# Editing a minibinder against ribosomal protein uS10

How can a small protein grip a surface that mixes backbone hydrogen-bonding groups, oily side chains and charges of both signs? That is the problem posed by this site, where strands meet helix on small ribosomal subunit protein uS10 from Candidatus Micrarchaeota. All structures and binding outcomes here are computed from modelled interfaces, not measured.

Target sequence: MTKVRIKLSGEDPAALDNVVSQIKNLSDTLSMRFIGPVRLPRRKMEISCRRTPCGDGTDTYEHWEKRVFKRLCDVEGDEKMIKQILRIKVPTNVFVKINLS

Starting binder, 89 residues: GPPKISITLLKDGNIKIELVFPDENYQIKILKKKDKIAVEIKTKDGSKSFTYEIKNLDDFKEVLKKNNIDVEKVIKILKKYGFEKLLEQ

Computed backbone of the complex, before any changes:
């Protein structure tokens, strides 16, 4: 049995959940054990644009947020079935990294 | 020790496979694209790096030989997970 750890990240949590569902369905079809998903701490990127220090007295900031959501799931199964995980269709806005152990 | 294997699924169906051997001073990166395969052999400290374009598994074996890498060890690892199929075009 081989344990596969799959890390997913992206800005669209619905897209992440869709990929997780594809992995879950594949796991069920191939009789592999699926563990998760685990929602990891998201990465929040904030950009505050400072107003010109001209002394106009306005405390207005433009606040830009970019949130990167993360999921972790593990799949355990036969080594020759693990390669089927490589066939999942991954949207361009989802990053997938797979570690074998 | 056993190698550390990492796979990244890239856009357009491209796949990157990284093999890091804890007992060796090199790592192997395979980038599978639609119509070509690139192999990078890099020392762990990054001081030397060689990149090859290959067409098939036999080319991959020759790249390993050129770099004094144990071909059978690497091929055995790829076959364990069925990854040799990714090198067949």
């Amino acid at each position: 049995m081989t344990k596969v750890r799959i890390k997913l990240s992206g800005e669209d949590p619905a897209a992440l959940d869709n990929v997780v569902s594809q992995i879950k369905n594949l796991s069920d079809t191939l009789s592999m054990r699926f563990i998760g998903p685990v929602r990891l701490p998201r990465r929040k990127m904030e950009i505050s644009c400072r107003r010109t220090p001209c002394g106009d007295g306005t405390d207005t900031y433009e606040h830009w947020e970019k949130r990167v959501f993360k999921r972790l799931c593990d799949v355990e199964g036969d080594e020759k079935m693990i390669k089927q995980i490589l066939r999942i269709k991954v949207p361009t806005n989802v990053f997938v990294k797979i570690n074998l152990s | 020790g056993p190698p550390k294997i990492s796979i990244t699924l890239l856009k357009d169906g491209n796949i990157k496979i990284e093999l890091v051997f804890p007992d060796e001073n090199y790592q192997i990166k395979i980038l599978k694209k639609k119509d070509k395969i690139a192999v990078e052999i890099k020392t762990k400290d990054g001081s030397k790096s060689f990149t090859y374009e290959i067409k098939n598994l036999d080319d991959f074996k020759e790249v390993l030989k050129k770099n004094n890498i144990d071909v059978e060890k690497v091929i055995k690892i790829l076959k364990k997970y069925g990854f040799e199929k990714l090198l067949e075009q």

The binder's first strand pairs with a target strand, backbone to backbone: I5 with target L100, I7 with target I98, and L9 with target V96. Binder K80 and Y81, in the second helix, and F83, in the third, rest against the target nearby. Each trial edits the current lead, the best design so far, beginning with this one.

## Trial 1: L9V and K85Q

Q: Would the L9V, K85Q variant be preferred over the current lead for engaging the target?

A: No, the lead is predicted to bind far better. V9 keeps the backbone hydrogen bond and packing with target V96 but no longer reaches target I98, and binder I7 loses target L100. Q85, in the third helix, only grazes target K83, as K85 does. Lost packing is a plausible cause, though neither edit is isolated.

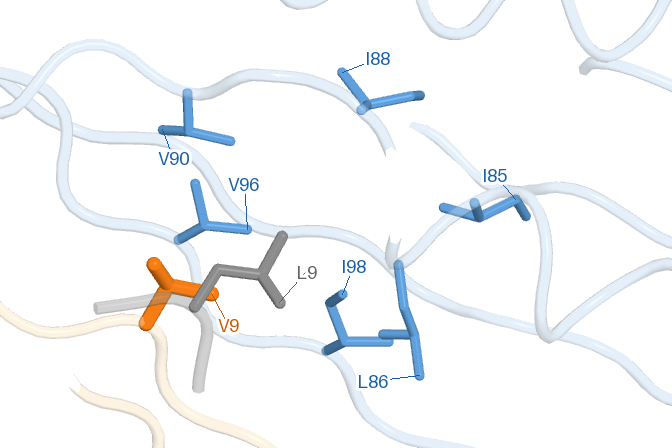
L9V near target V96 and I98, with the old side chain gray, the new one orange and target residues blue. These views use one predicted model apiece and draw its polar contacts as dashes; the text follows the consensus of the predictions, so the two can differ.

## Trial 2: L9M and K80E

Q: Is predicted binding worse or better with L9M and K80E?

A: Far worse. In the lead, L9 packs against target V96 and I98, and K80 against target E79. The variant cannot be placed reliably on the target, so its contacts offer no explanation.

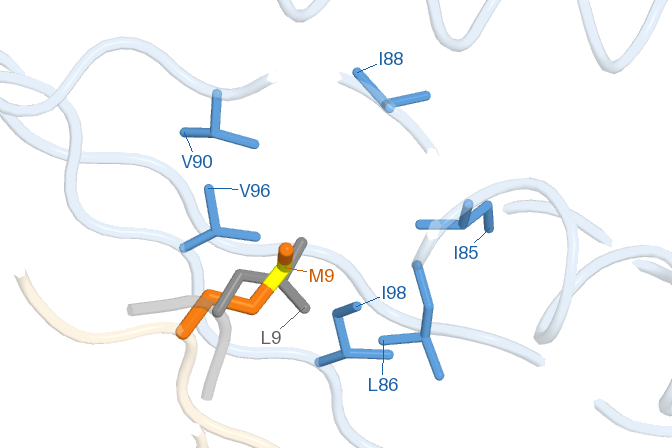
L9M with target L86, V96 and I98.

## Trial 3: E18K

Q: After E18K, does the binder hold the target more or less avidly?

A: Apparently neither; predicted binding is about the same. E18, on the second strand, merely brushes target K97, and K18 makes no lasting contact, while binder Y81 picks up target I82. The position seems too peripheral for its charge to matter, and the lead stays.

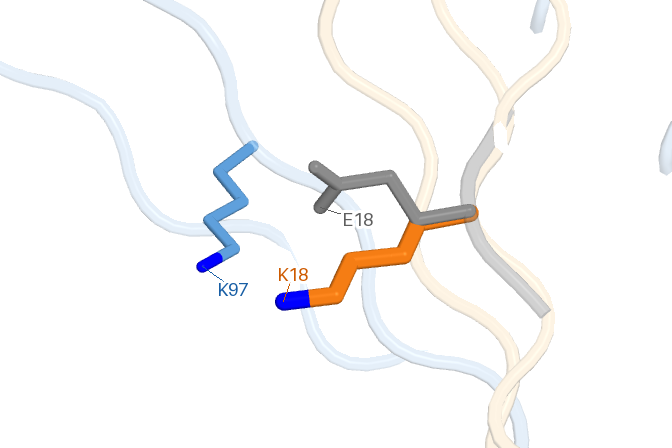
E18K with target K97.

## Trial 4: K85D

Q: Is the K85D variant likely to gain or lose affinity?

A: It is predicted to gain. Binder K85 barely reaches target K83, a like charge, whereas D85 forms a salt bridge with it. Supplying an opposite charge to this helical lysine probably explains the benefit. K85D enters the lead.

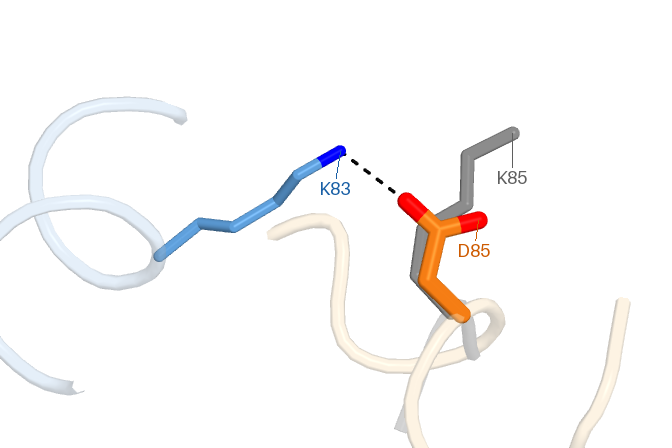
K85D with target K83.

## Trial 5: L9K and K80E

Q: Is L9K with K80E an upgrade over the current lead?

A: No, it is predicted to be a large downgrade. L9 sits among target L86, I88, V96 and I98, and K80 against target E79, but the variant has no dependable pose. Burying a lysine among oily residues should be costly, although K80E could also be responsible.

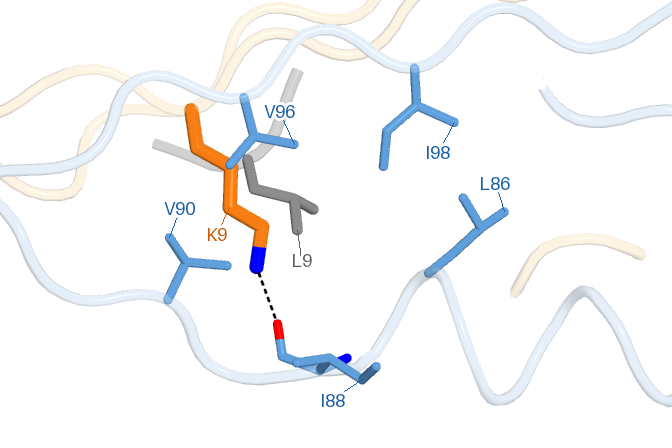
L9K with target L86, I88, V96 and I98.

## Trial 6: Y81V

Q: Does Y81V rate as positive, negative or null for predicted affinity?

A: Negative, most likely. Y81 packs against target E79 and L100. V81 keeps L100 and touches target L86 but gives up E79. A small branched side chain probably covers this surface less well than a broad ring.

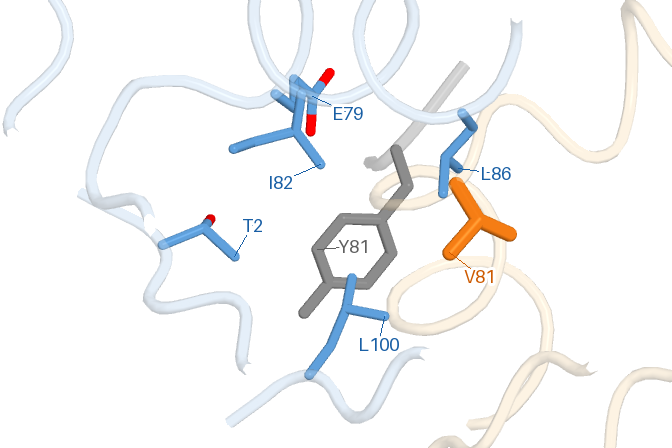
Y81V with target E79, L86 and L100.

## Trial 7: K80E

Q: Would the K80E variant be preferred over the current lead?

A: No, the lead is predicted to bind far better. K80 lies against target E79, and E80 puts a negative charge beside that acid, which suggests repulsion. Since K80E is this damaging alone, trials 2 and 5 say little about methionine or lysine at binder position 9.

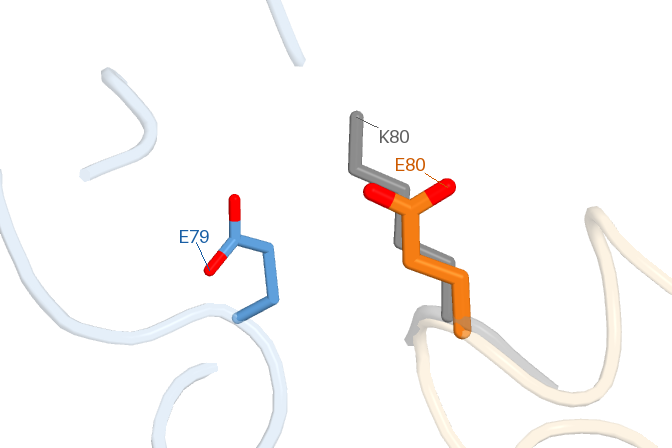
K80E with target E79.

## Trial 8: Y81E and L86D

Q: Is modelled binding worse or better with Y81E and L86D?

A: Far worse. Y81 normally rests on target E79 and L100, while binder L86, in the third helix, just skims target L86. With both replaced by acids, no reliable pose emerges. Losing nonpolar surface may be the cause, but there are no new contacts to confirm it.

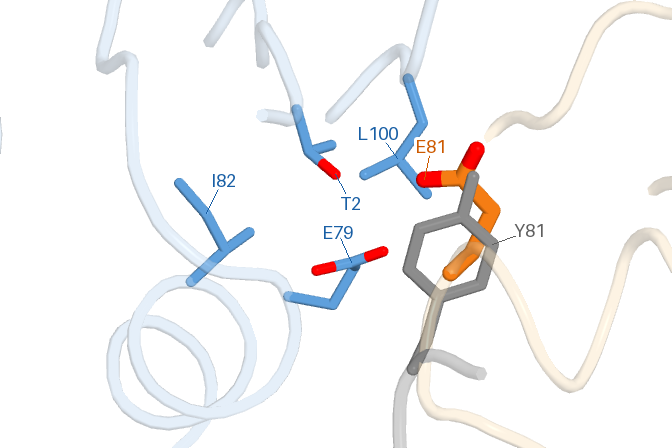
Y81E with target E79, I82 and L100.

## Trial 9: T8I and K32R

Q: After T8I and K32R, does the binder hold the target more or less avidly?

A: More avidly, the prediction suggests. T8, on the pairing strand, packs against target F95; I8 keeps that contact and adds target K97. Isoleucine suits strands and can lie along both an aromatic ring and a lysine's hydrocarbon stem. Binder position 32, on the third strand, has no stable target contact before or after. The contacts thus point to T8I without proving it, and both edits enter the lead.

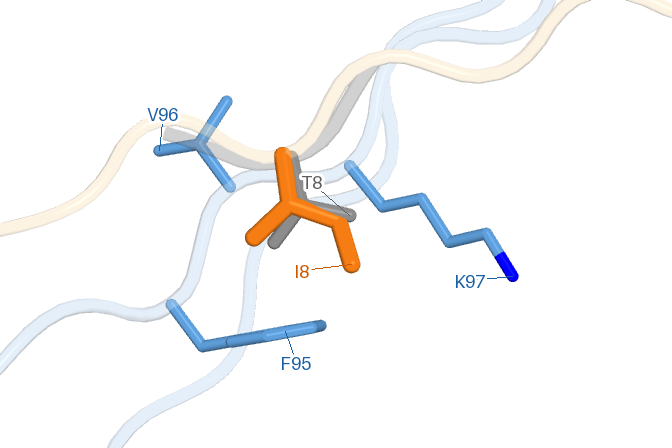
T8I with target F95, V96 and K97.

## Trial 10: L9Q and Y81L

Q: Is the L9Q, Y81L variant likely to gain or lose affinity?

A: It is predicted to lose a great deal. In the lead, L9 nestles among target L86, I88, V90, V96 and I98, and Y81 covers target T2, E79 and L100. The variant finds no trustworthy pose. A polar amide in an oily pocket and the missing ring could each contribute.

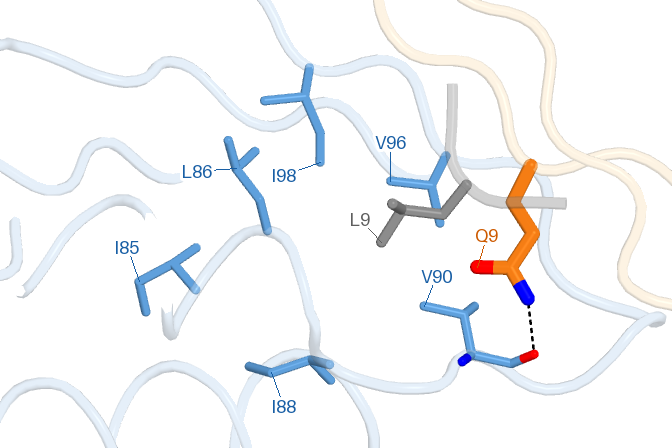
L9Q with target L86, I88, V90, V96 and I98.

## Trial 11: L9Y and G82L

Q: Is L9Y with G82L an upgrade over the current lead?

A: No, the model marks it as a steep downgrade. Y9 keeps the strand pairing and hydrogen-bonds to the backbone of target L86, but loses leucine's packing on target L86 and I88. In the binder's loop, G82 has a backbone hydrogen bond to target K83 that L82 lacks.

Binder K79 now bonds to K83 instead, binder F83 trades target L100 for R87, and the D85 salt bridge disappears. Either bulkier residue may have shifted the interface.

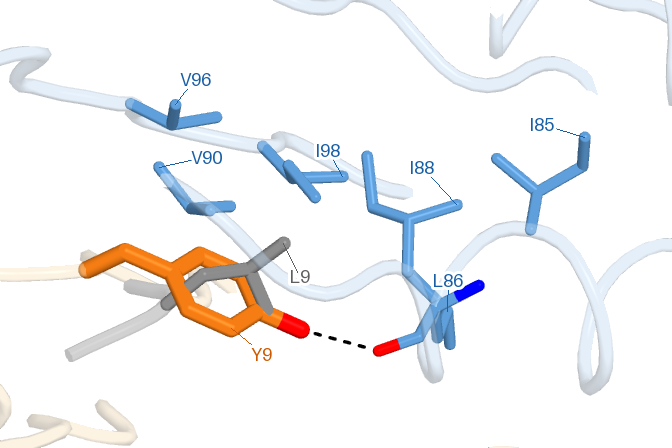
L9Y with target L86, V90, V96 and I98.

## Trial 12: F50I

Q: Does F50I rate as positive, negative or null for predicted affinity?

A: Null, most likely. Neither residue at this position on the binder's fifth strand makes a persistent target contact, so the interface presumably feels little change. The lead stays.

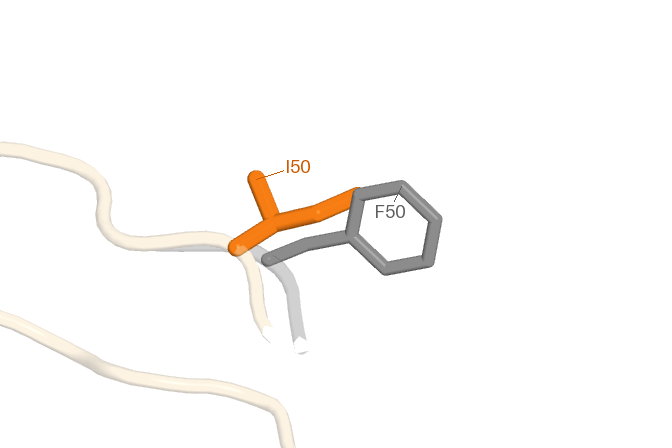
F50I, with no target residue close enough to draw.

## Trial 13: I5L and F83K

Q: Would the I5L, F83K variant be preferred over the current lead?

A: No, the lead is predicted to bind far better. L5 keeps isoleucine's backbone bond and packing with target L100. Binder F83 touches target L86 and L100, but its lysine replacement retains only L86. Binder L9 loses target L86 and I88, and Y81 loses target E79. A new salt bridge from binder K80 to E79 does not compensate. Charge on an oily patch is the likelier problem, though I5L cannot be cleared.

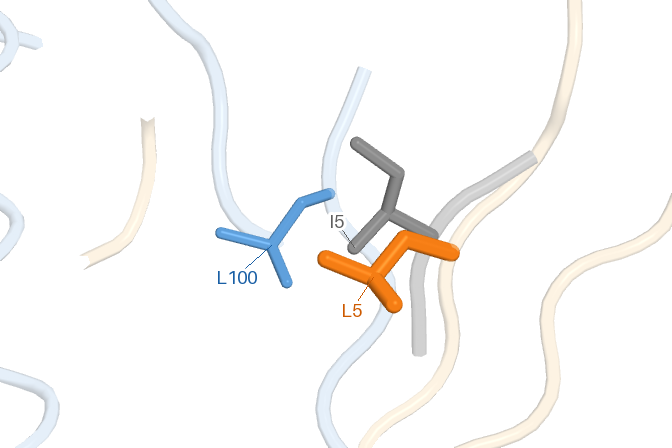
I5L with target L100.

## Trial 14: I5V and F83L

Q: Is predicted binding worse or better with I5V and F83L?

A: Better. V5 preserves the backbone bond and packing with target L100. Binder L83 only lightly touches target I82, L86 and L100, where phenylalanine packs on the last two. Binder Y81 gains target I82, S6 swaps its hydrogen bond with target N99 for packing, L9 loses target I88, and K80 loses target E79.

Smaller nonpolar residues may let the surfaces settle together, but these mixed changes do not clearly explain the gain. Both edits enter the lead.

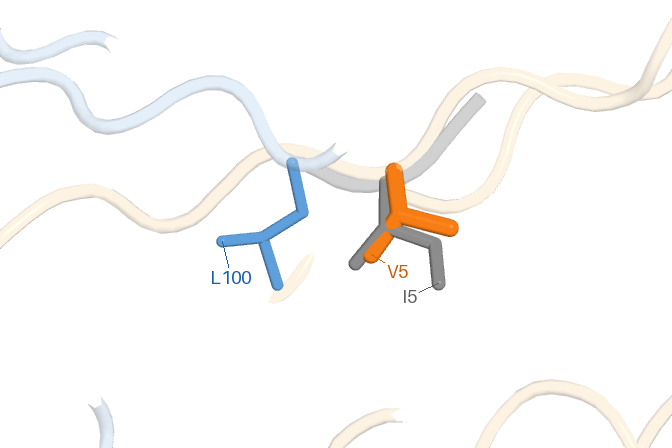
I5V with target L100.

## Trial 15: V5I and L86D

Q: After V5I and L86D, does the binder hold the target more or less avidly?

A: Less avidly, by prediction. I5 meets target L100 just as V5 does. Binder position 86 exchanges a faint touch on target L86 for a salt bridge with target R87. Binder L9 regains target I88, while Y81 loses target I82. A new salt bridge is evidently no guarantee, and the contacts do not reveal which edit costs more.

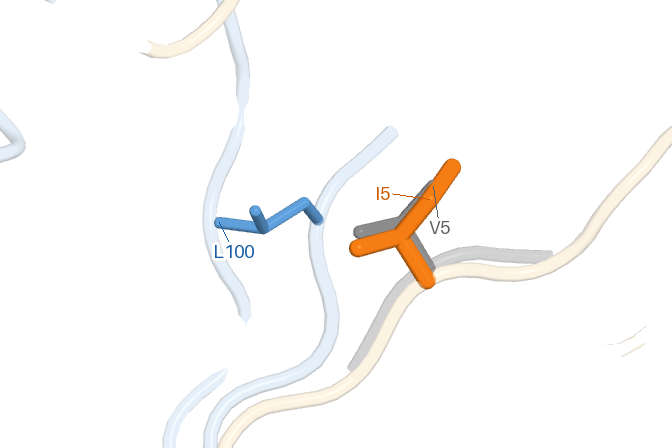
V5I with target L100.

## Trial 16: K79R and L86R

Q: Is the K79R, L86R variant likely to gain or lose affinity?

A: It is predicted to lose. Binder K79, in the second helix, grazes target E79, while R79 has no consistent contact. Binder R86 goes beyond leucine's light touch to hydrogen-bond with the backbone of target L86, but sits near the like charge of target R87.

Binder S6 recovers its hydrogen bond, and L9 and K80 regain packing, but I8 loses target K97 and Y81 loses target I82. Repulsion and this lost packing may outweigh the gains.

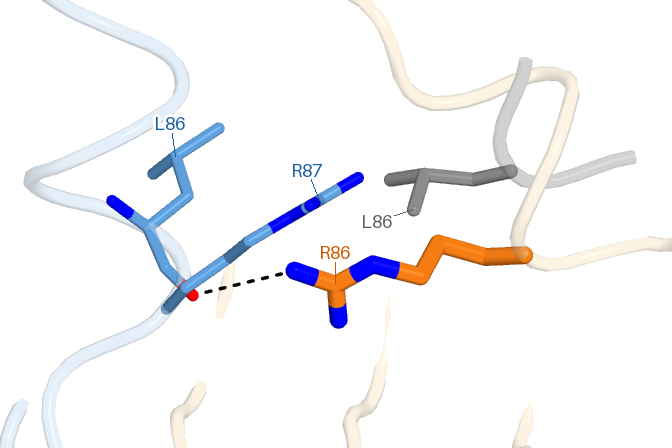
L86R with target L86 and R87.

## Trial 17: Y81E

Q: Is Y81E alone an upgrade over the current lead?

A: No, it is a predicted downgrade. Y81 spans target T2, I82 and L100, whereas E81 keeps only L100. Binder S6 switches from packing to hydrogen bonding with target N99. As with valine in trial 6, the loss of the broad ring seems to be what hurts.

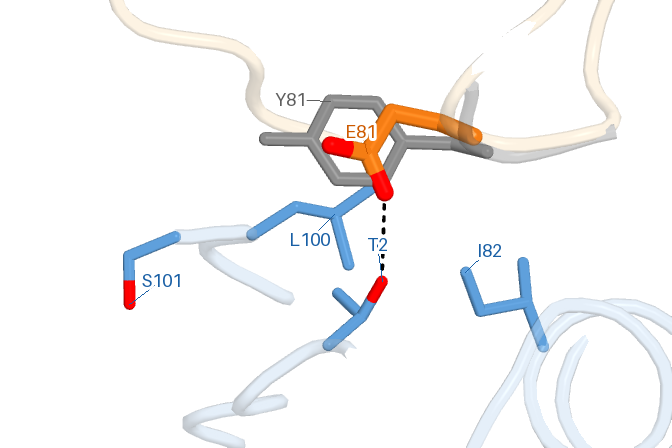
Y81E with target T2, I82 and L100.

## Trial 18: L9N and K79Y

Q: Does L9N with K79Y rate as positive, negative or null for predicted affinity?

A: Strongly negative, most likely. N9 retains the backbone bond to target V96 but loses all of leucine's packing on target L86, V90, V96 and I98. Y79 gives up lysine's marginal contact with target E79, and binder S6 again hydrogen-bonds to target N99. The unfilled pocket is the probable cause, suggesting that strand pairing alone is not enough.

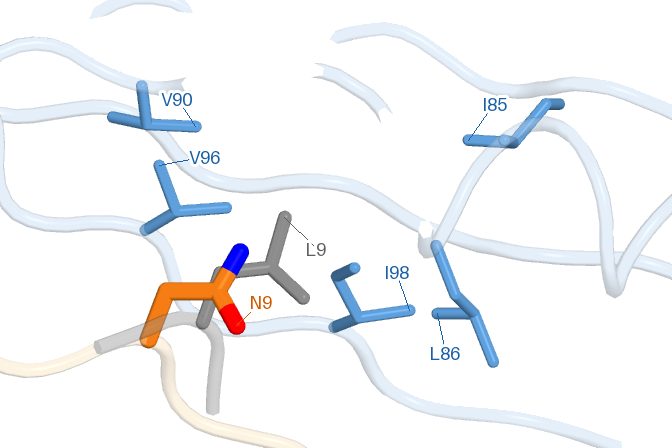
L9N with target L86, V90, V96 and I98.

## Trial 19: I7M and L86I

Q: Would the I7M, L86I variant be preferred over the current lead?

A: No, the lead is predicted to bind better. M7 keeps isoleucine's backbone bond to target I98 and its packing on target L86, I98 and L100, and adds target I82. Binder I86 packs more fully on target L86 than leucine does, while binder I8 loses target K97. The contacts leave the decline largely unexplained, though methionine's flexibility may carry a cost.

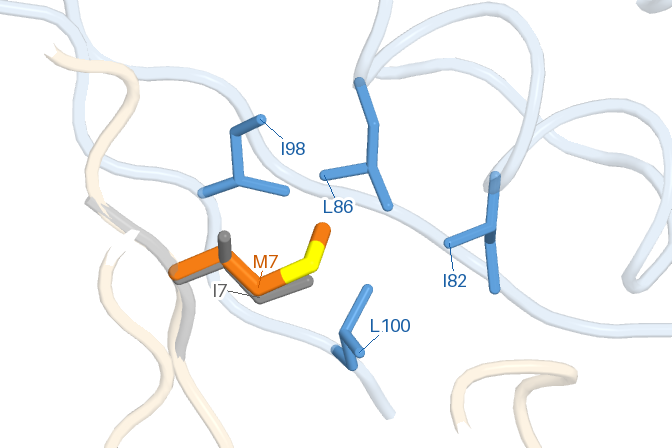
I7M with target I82, L86, I98 and L100.

## What this target wants from a binder

The best design comes from trial 14 and carries I5V, T8I, K32R, F83L and K85D. It is predicted to bind far better than the starting design, with a confidently modelled interface.

Final sequence: GPPKVSIILLKDGNIKIELVFPDENYQIKILRKKDKIAVEIKTKDGSKSFTYEIKNLDDFKEVLKKNNIDVEKVIKILKKYGLEDLLEQ

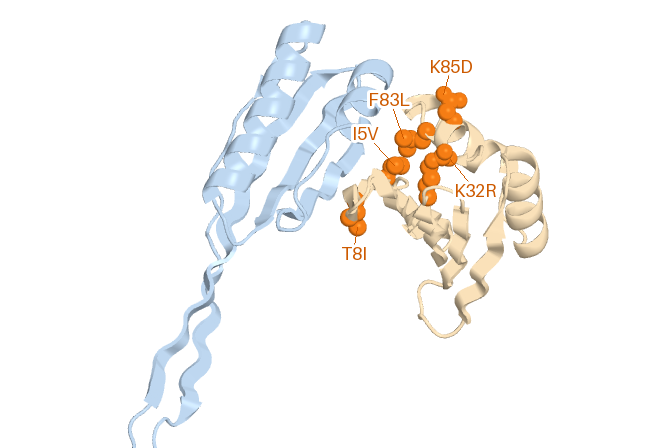
The final complex, with the target pale blue, the binder pale orange and side chains that differ from the start as orange spheres.

The predictions favor a binder strand that pairs with target V96, I98 and L100 and offers nonpolar side chains: V5 against target L100, I7 against target L86, I98 and L100, and I8 against target F95 and K97. Binder L9 fills the pocket lined by target L86, V90, V96 and I98. Every variant replacing it fares far worse, although each also carries another edit.

On the binder's helices, the predictions favor tyrosine at 81 to cover target T2, I82 and L100, a nonpolar residue such as leucine at 83, and aspartate at 85 opposite target K83. Binder positions 18 and 50 tolerate the edits tried.

They argue most directly against an acid at binder position 80, beside target E79, and against valine or glutamate at 81. Paired edits also counsel against polar or resized side chains at binder position 9, bulk at 82, lysine at 83 and either charge at 86. Overall, the predictions favor keeping the nonpolar packing intact and adding charge pairs only where they leave it undisturbed.